# A nanobody against an Acetobacter HigA antidote protein

Our starting design was a 125-residue nanobody, modelled with all three CDR loops against its target, an addiction module antidote protein of the HigA family from Acetobacter.

The target, possibly one domain of the full protein: MARNSLIPPTSPAAILREDVIPASGRTLDDLACAIGISREQFEHILNEKKEITPEIAKTLAKVFGGGGIWLKMQKEREDWFSENSP

The starting nanobody: QVQLVETGGGLVQTGGSLRLSCKASGRDFFLYSVGWFRQAPGKERDFVAKITRIAGTTTYADSVKGRFTISRDNASNMVYLLMNNLKPEDTAVYYCAAGLVASSRYTRPEHFDYWGQGTQVTVSS

Structure prediction before any mutation:
């Protein structure tokens, strides 16, 4: 059974915003550069306007660590919404 | 996947101290917050404290603020709960739990994916 059906799994964006980025001490411009995307694209990911692609997930893992966890979180969240949409 | 093993429970007198330990293992333990919950007989599991992986941000239940301290050693994959000034109402089975959560609002059992078997803490009058 999936995680509690009333509450979606934590998004990778939420982890970035609330744990990883605050711990980094780096600006969003610097992080976007390190990831290899524009500041605008990074903000769209952080605001959950754009999903994390496998390519971006690999780069997140290189910059922050975590291996496959970034893509795993994205997929679990997508599966939850697929199961819980009208 | 993550495996959690608690140690450090026992019997202690009111006013005493204990330190609980939670050893976490697994290749994808990165980014997991670790928390402590406790369950007294006939009660639901209640949140005690949690600590995030990267920033080390702590959250405490009001009933334990100022008495309990959660800490984390990422090199050893250990999380500790130092419990000072223990009271009889702290008597419970204490569970270590891990989840992909960061916000202080994520303090319910359903937010955590992995659970230890629990360790008994008994505080005598």

Residues are numbered sequentially along each chain, without an antibody numbering scheme. Every structure here was computed, and every statement about binding is a prediction from a modelled interface, not a measurement.

In the binder's CDR1, Phe30 lay against the target's Gly65 and Gly66, and Leu31 against Ile15, Ile69 and Trp70. In CDR2, Thr52 hydrogen-bonded to the target's Asp19, as did Ile54 and Ala55 through the backbone. In CDR3, Leu100 reached the target's Thr10 and Met73, Ala102 touched Glu18, and His111 touched Ile7.

Each mutant was built from, and compared with, the best design so far, which I will call the reference. All replacements were in the binder.

## The loops around the target's Ile15 and Asp19

We began with methionine in place of Ile54. Relative to the reference, it was predicted to strongly disfavor complex formation. Besides its bond to Asp19, the isoleucine had rested on the target's Asp19, Val20 and Ala23. The mutant had no reliable pose, so its contacts could not tell us why this conservative replacement fared so poorly in the starting design.

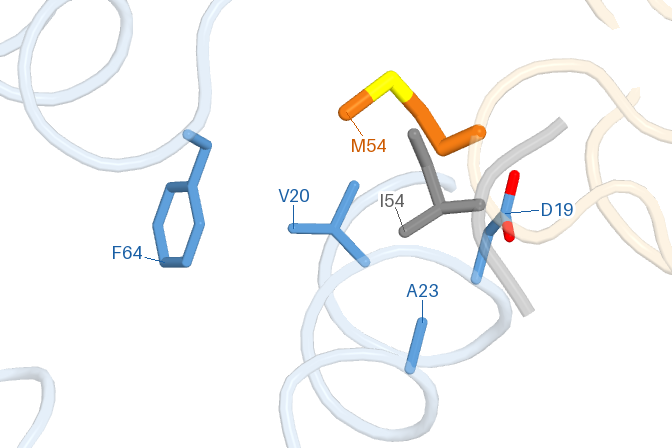
Methionine in place of Ile54 near Asp19, Val20 and Ala23, with the old side chain gray, the new one orange and the target's residues blue. Only one of the repeated predictions is pictured each time, with dashes for its possible hydrogen bonds; the description keeps to bonds found in a majority of the models.

With leucine in place of Val101, the complex was expected to be much less stable. The valine had only grazed the target's Thr10 and Ile15, and the mutant could not be placed with confidence. Perhaps there was no room for a longer side chain.

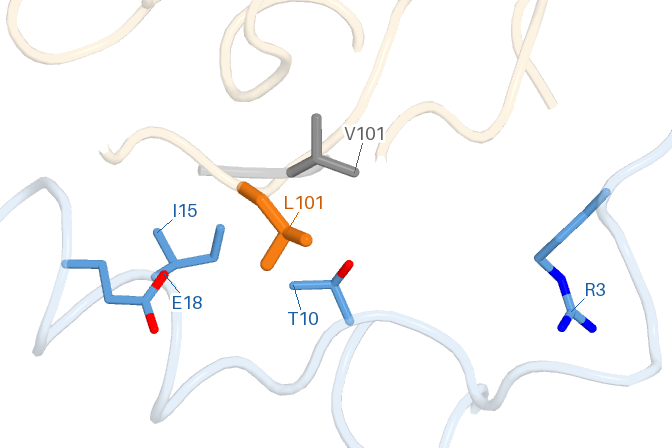
Leucine in place of Val101, with the target's Thr10, Ile15 and Glu18.

In the calculations, arginine in place of Gly56 appeared to compromise binding severely. The glycine had been just within reach of the target's Asp19, yet adding a positive charge yielded no dependable pose. The loop may have needed glycine's backbone freedom.

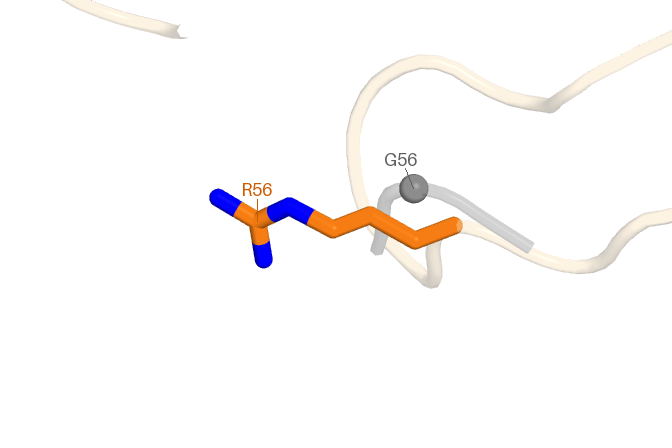
Arginine in place of Gly56, with no target residue close enough to be drawn.

Glutamate in place of Leu100, when introduced into the reference, shifted predicted binding very unfavorably. The leucine had made a backbone hydrogen bond with the target's Thr10 and leaned on Met73, whereas the mutant's position was uncertain. A carboxylate was probably a poor partner for that nonpolar methionine.

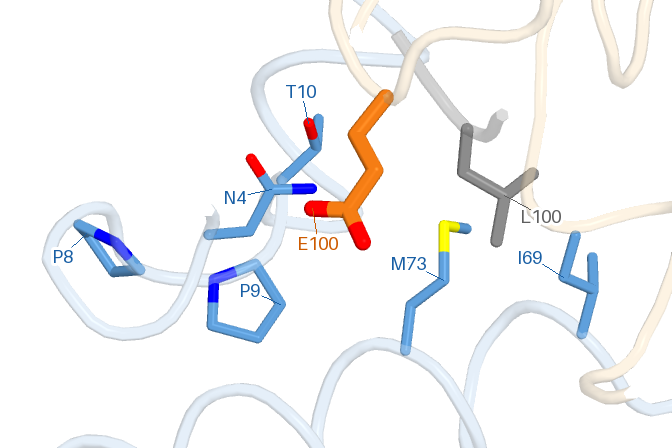
Glutamate in place of Leu100, with the target's Thr10, Ile69 and Met73.

Next came phenylalanine in place of Leu100 together with tyrosine in place of Phe112. Relative to the reference, the pair seemed to strongly disfavor the modelled complex, and no convincing pose emerged. A rigid ring might have fitted the target's Met73 less well than leucine did. Phe112 had made no lasting contact, but I could not assign the loss to either replacement alone.

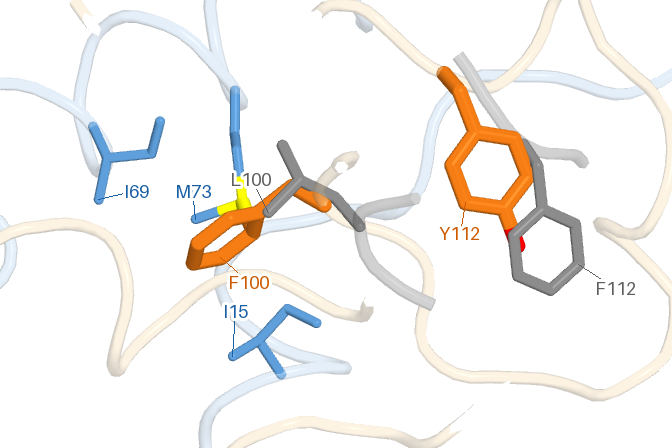
Phenylalanine in place of Leu100 and tyrosine in place of Phe112, with the target's Ile15, Ile69 and Met73.

Given arginine in place of Leu31, the binder was predicted to form a far less stable complex. The leucine had nestled against the target's Ile15, Ile69 and Trp70, and the mutant found no trustworthy pose. Pushing a charged group into such a hydrophobic patch was likely costly.

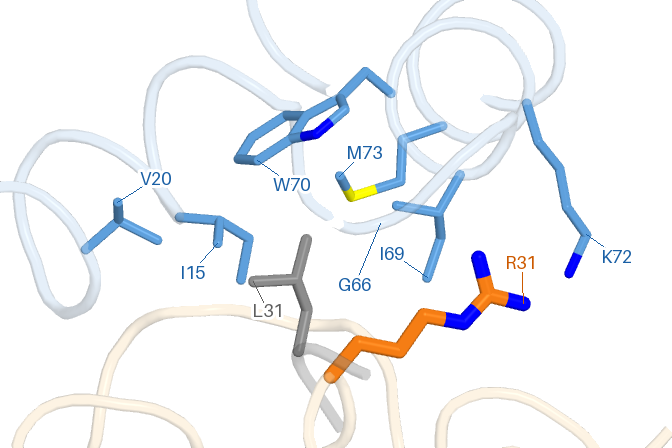
Arginine in place of Leu31, laid onto the earlier design's pose, with the target's Ile15, Ile69 and Trp70.

## The target's acidic pair, Glu18 and Asp19

Tyrosine in place of Arg53, combined with histidine in place of Ser103, appeared to boost computed binding. The arginine had merely brushed the target's Asp19, while the tyrosine formed a backbone hydrogen bond with it. Likewise, the serine had scarcely reached Glu18, while the histidine settled against it. Either or both could have helped, and this double mutant became the reference.

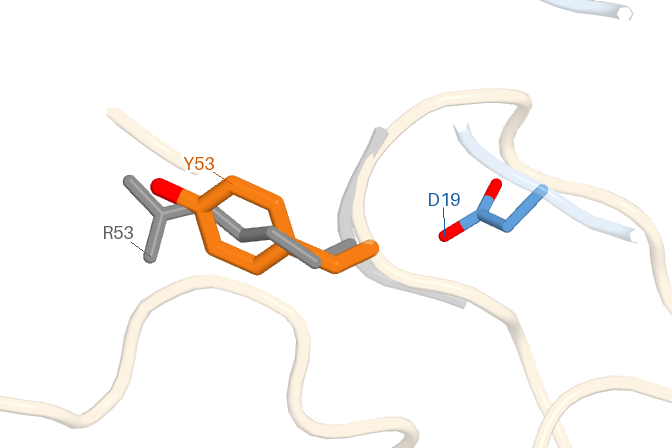
Tyrosine in place of Arg53, with the target's Asp19.

Glutamine in place of Tyr53, when put into this reference, moved predicted binding sharply downward. The backbone bond to the target's Asp19 disappeared, leaving faint contact with Asp19 and Ile15. The binder's Asp28 gained a salt bridge to the target's Lys72, and Phe30 also met that lysine, without making up the loss. Since neither arginine nor glutamine had supported the backbone bond, I inferred that the ring helped position the loop.

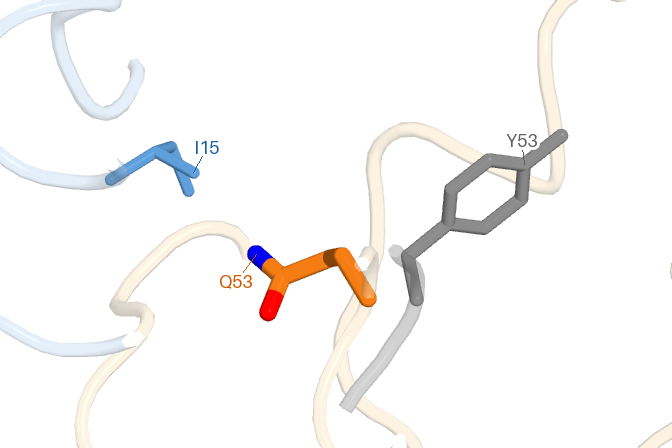
Glutamine in place of Tyr53, with the old binder laid onto the new pose and the target's Ile15 drawn.

## The base of CDR3 and the CDR1 region

Relative to the reference, tyrosine in place of Phe112, now on its own, was predicted to disfavor complex formation. Neither residue held a steady contact with the target, so the interface offered no explanation. The added hydroxyl may have disturbed the binder's own packing.

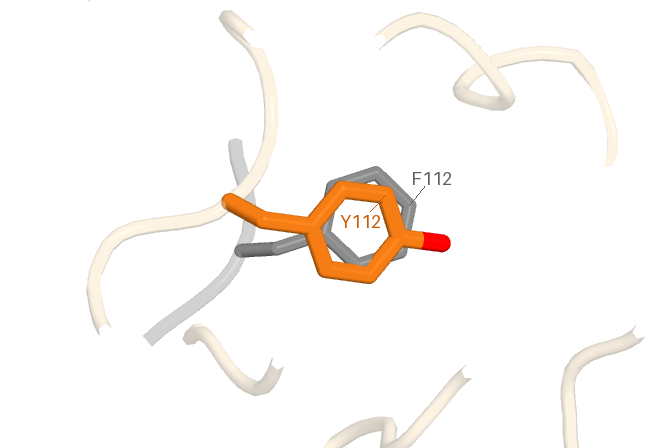
Tyrosine in place of Phe112, with no target residue close enough to be drawn.

Once the binder acquired tryptophan in place of Asp113, the expected complex was much less stable. The aspartate had lain against the target's Arg3 and formed a salt bridge with it, and the mutant had no well-defined pose. Either the lost charge or the added bulk could have been responsible.

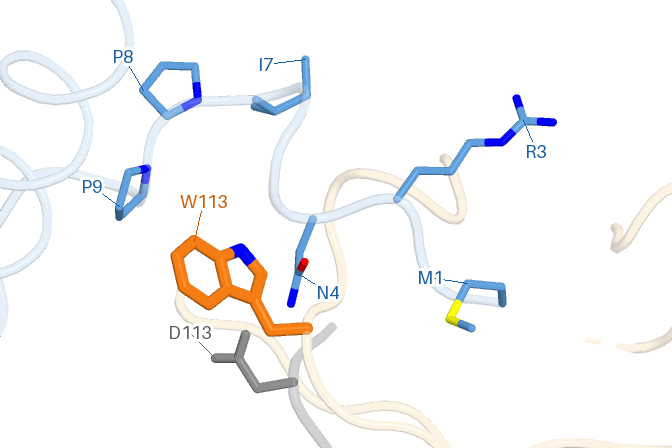
Tryptophan in place of Asp113, with the target's Arg3, Asn4 and Ile7.

By the model's estimate, tyrosine in place of Phe30 badly compromised binding. The phenylalanine had covered the target's Gly65 and Gly66, and the mutant could not be docked reliably. Glycines let a ring come very close to the backbone, which perhaps left no space for a hydroxyl.

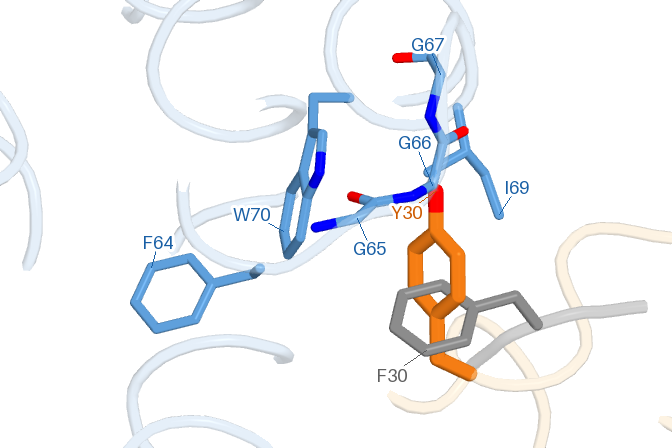
Tyrosine in place of Phe30, laid onto the earlier design's pose, with the target's Gly65, Gly66 and Trp70.

Methionine in place of Val34, when added to the reference, shifted predicted binding favorably and was carried forward. Neither side chain touched the target consistently, so any benefit was presumably indirect, perhaps through packing beneath CDR1. The salt bridge from the binder's Asp113 to the target's Arg3 vanished, suggesting that it had been dispensable.

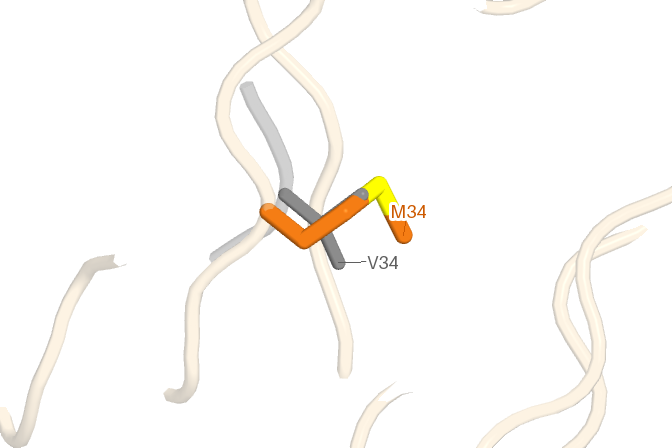
Methionine in place of Val34, with no target residue close enough to be drawn.

We then had tryptophan in place of Phe30 with glycine in place of Asp113. Against the new reference, these seemed to strongly disfavor the predicted complex. The pose shifted, and the tryptophan met the target's Glu76 instead of the glycines, while Gly113 only skimmed Asn4. The binder's Leu31 left its hydrophobic patch, although Tyr32 gained contact with the target's Ile15 and a hydrogen bond to Asp19. An oversized ring would fit the tyrosine result at position 30, but the glycine might also have contributed.

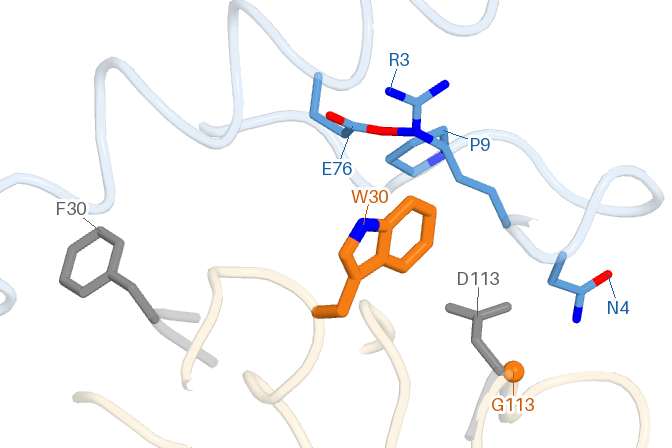
Tryptophan in place of Phe30 and glycine in place of Asp113, with the old binder laid onto the new pose and the target's Arg3, Asn4 and Glu76 drawn.

## The target's nonpolar surface, from Val20 to Met73

With methionine in place of Ile54, this time alongside Met34, Tyr53 and His103, the complex was predicted to be more stable, and the mutant became the reference. The methionine kept the backbone bond to the target's Asp19 and the contact with Val20, but no longer packed against Asp19 or Ala23. Those contacts did not explain the gain. The same replacement had fared very poorly in the starting design, so its value seemed to depend on the intervening replacements, possibly the neighboring Tyr53.

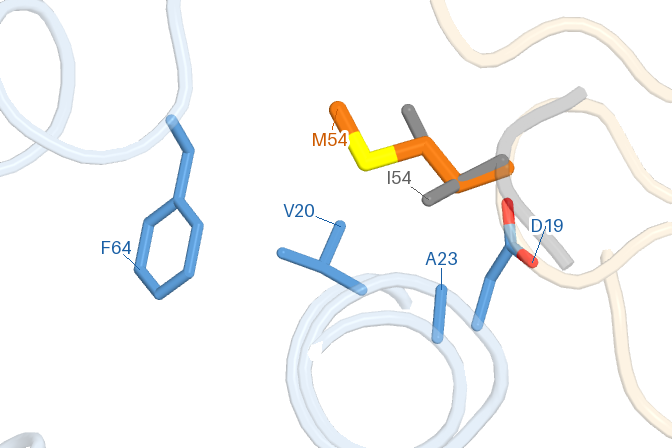
Methionine in place of Ile54, with the target's Asp19, Val20, Ala23 and Phe64.

In the modelling, proline in place of Leu31 appeared to weaken binding. It still touched the target's Ile15 and Ile69 but lost Trp70. The binder's Phe30 took up contact with that tryptophan, and Met54 with Asp19. Proline was nonpolar, but probably too short or too restrictive for the loop.

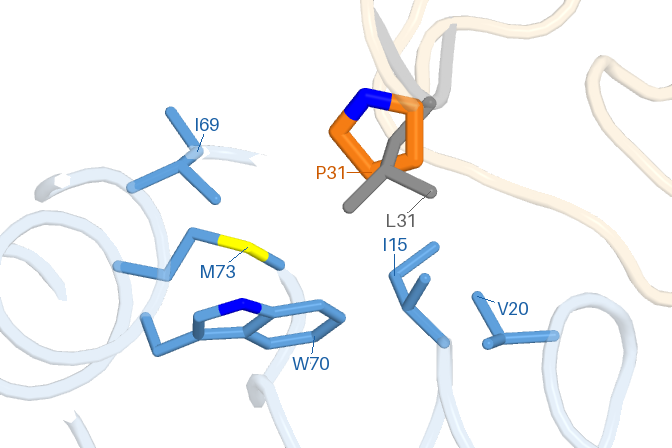
Proline in place of Leu31, with the target's Ile15, Ile69 and Trp70.

Glutamate in place of both Leu100 and Tyr106, when built into the reference, shifted predicted binding steeply for the worse. The binder adopted a different pose. Glu100 lacked the leucine's bond to the target's Thr10 and its contact with Met73, retaining only a glancing touch on Thr10. Glu106 lost the tyrosine's slight contact with Glu18. Repulsion from that target glutamate was plausible, although Glu100 alone had already been damaging in the starting design.

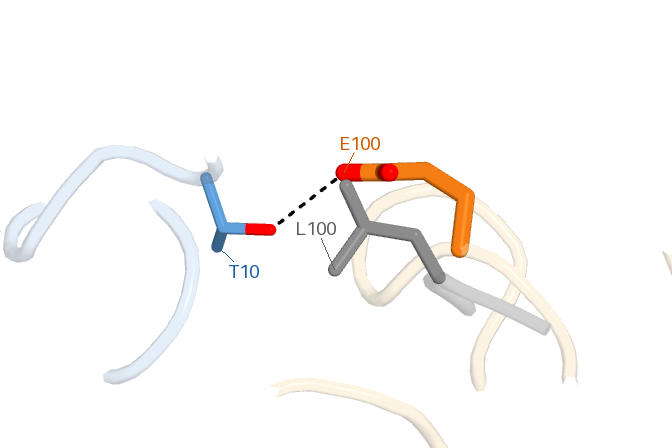
Glutamate in place of Leu100, with the old binder laid onto the new pose and the target's Thr10 drawn.

Relative to the reference, alanine in place of Leu31 with valine in place of Ala102 was predicted to strongly disfavor complex formation. Val102 stayed against the target's Glu18, but Ala31 hardly reached Ile15 and lost Ile69 and Trp70. New contacts from the binder's Phe30 to Phe64 and Trp70, and from Met54 to Asp19, did not compensate. I suspected the underfilled patch, though the two replacements were not separated.

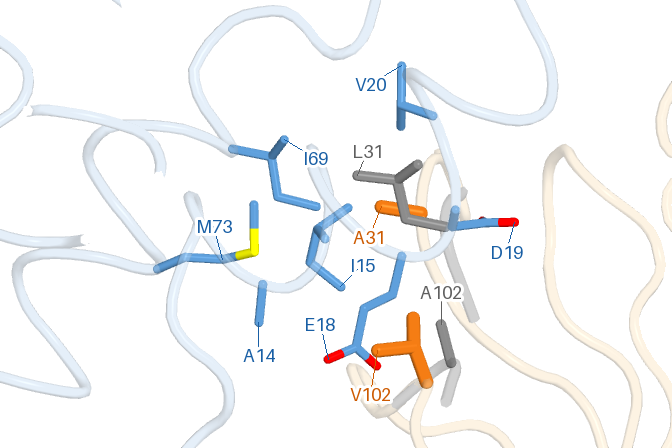
Alanine in place of Leu31 and valine in place of Ala102, with the target's Ile15, Glu18 and Ile69.

## What this target wants from a binder

The best design overall carried Met34, Tyr53, Met54 and His103. It was predicted to bind far better than the start, with a confidently modelled interface.

Its sequence: QVQLVETGGGLVQTGGSLRLSCKASGRDFFLYSMGWFRQAPGKERDFVAKITYMAGTTTYADSVKGRFTISRDNASNMVYLLMNNLKPEDTAVYYCAAGLVAHSRYTRPEHFDYWGQGTQVTVSS

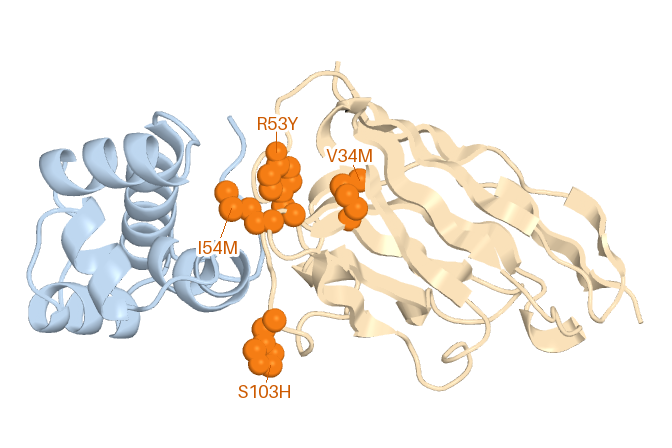
The whole final complex, with the target pale blue, the binder pale orange and the side chains that differ from the start as orange spheres.

The predictions favored nonpolar side chains of the right size on the target's hydrophobic surface. The binder's Leu31 covered Ile15, Ile69 and Trp70, Phe30 lay over Gly65, Gly66 and Ile69, and Leu100 rested on Met73 while bonding through the backbone to Thr10.

At the acidic pair, they favored hydrogen bonds. The target's Asp19 was held by the binder's Thr52 and by backbone bonds involving Tyr53, Met54 and Ala55. The target's Glu18 met Ala102, His103 and a salt bridge from Arg105. Methionine helped at position 54 only with the other retained replacements present, and at position 34 without steady target contact.

The predictions argued against charge at positions 31 and 100, shorter side chains at 31, larger rings at 30, and glutamine at 53. They also discouraged added bulk at 56, 101, 112 and 113, even where the original residue had little lasting contact with the target.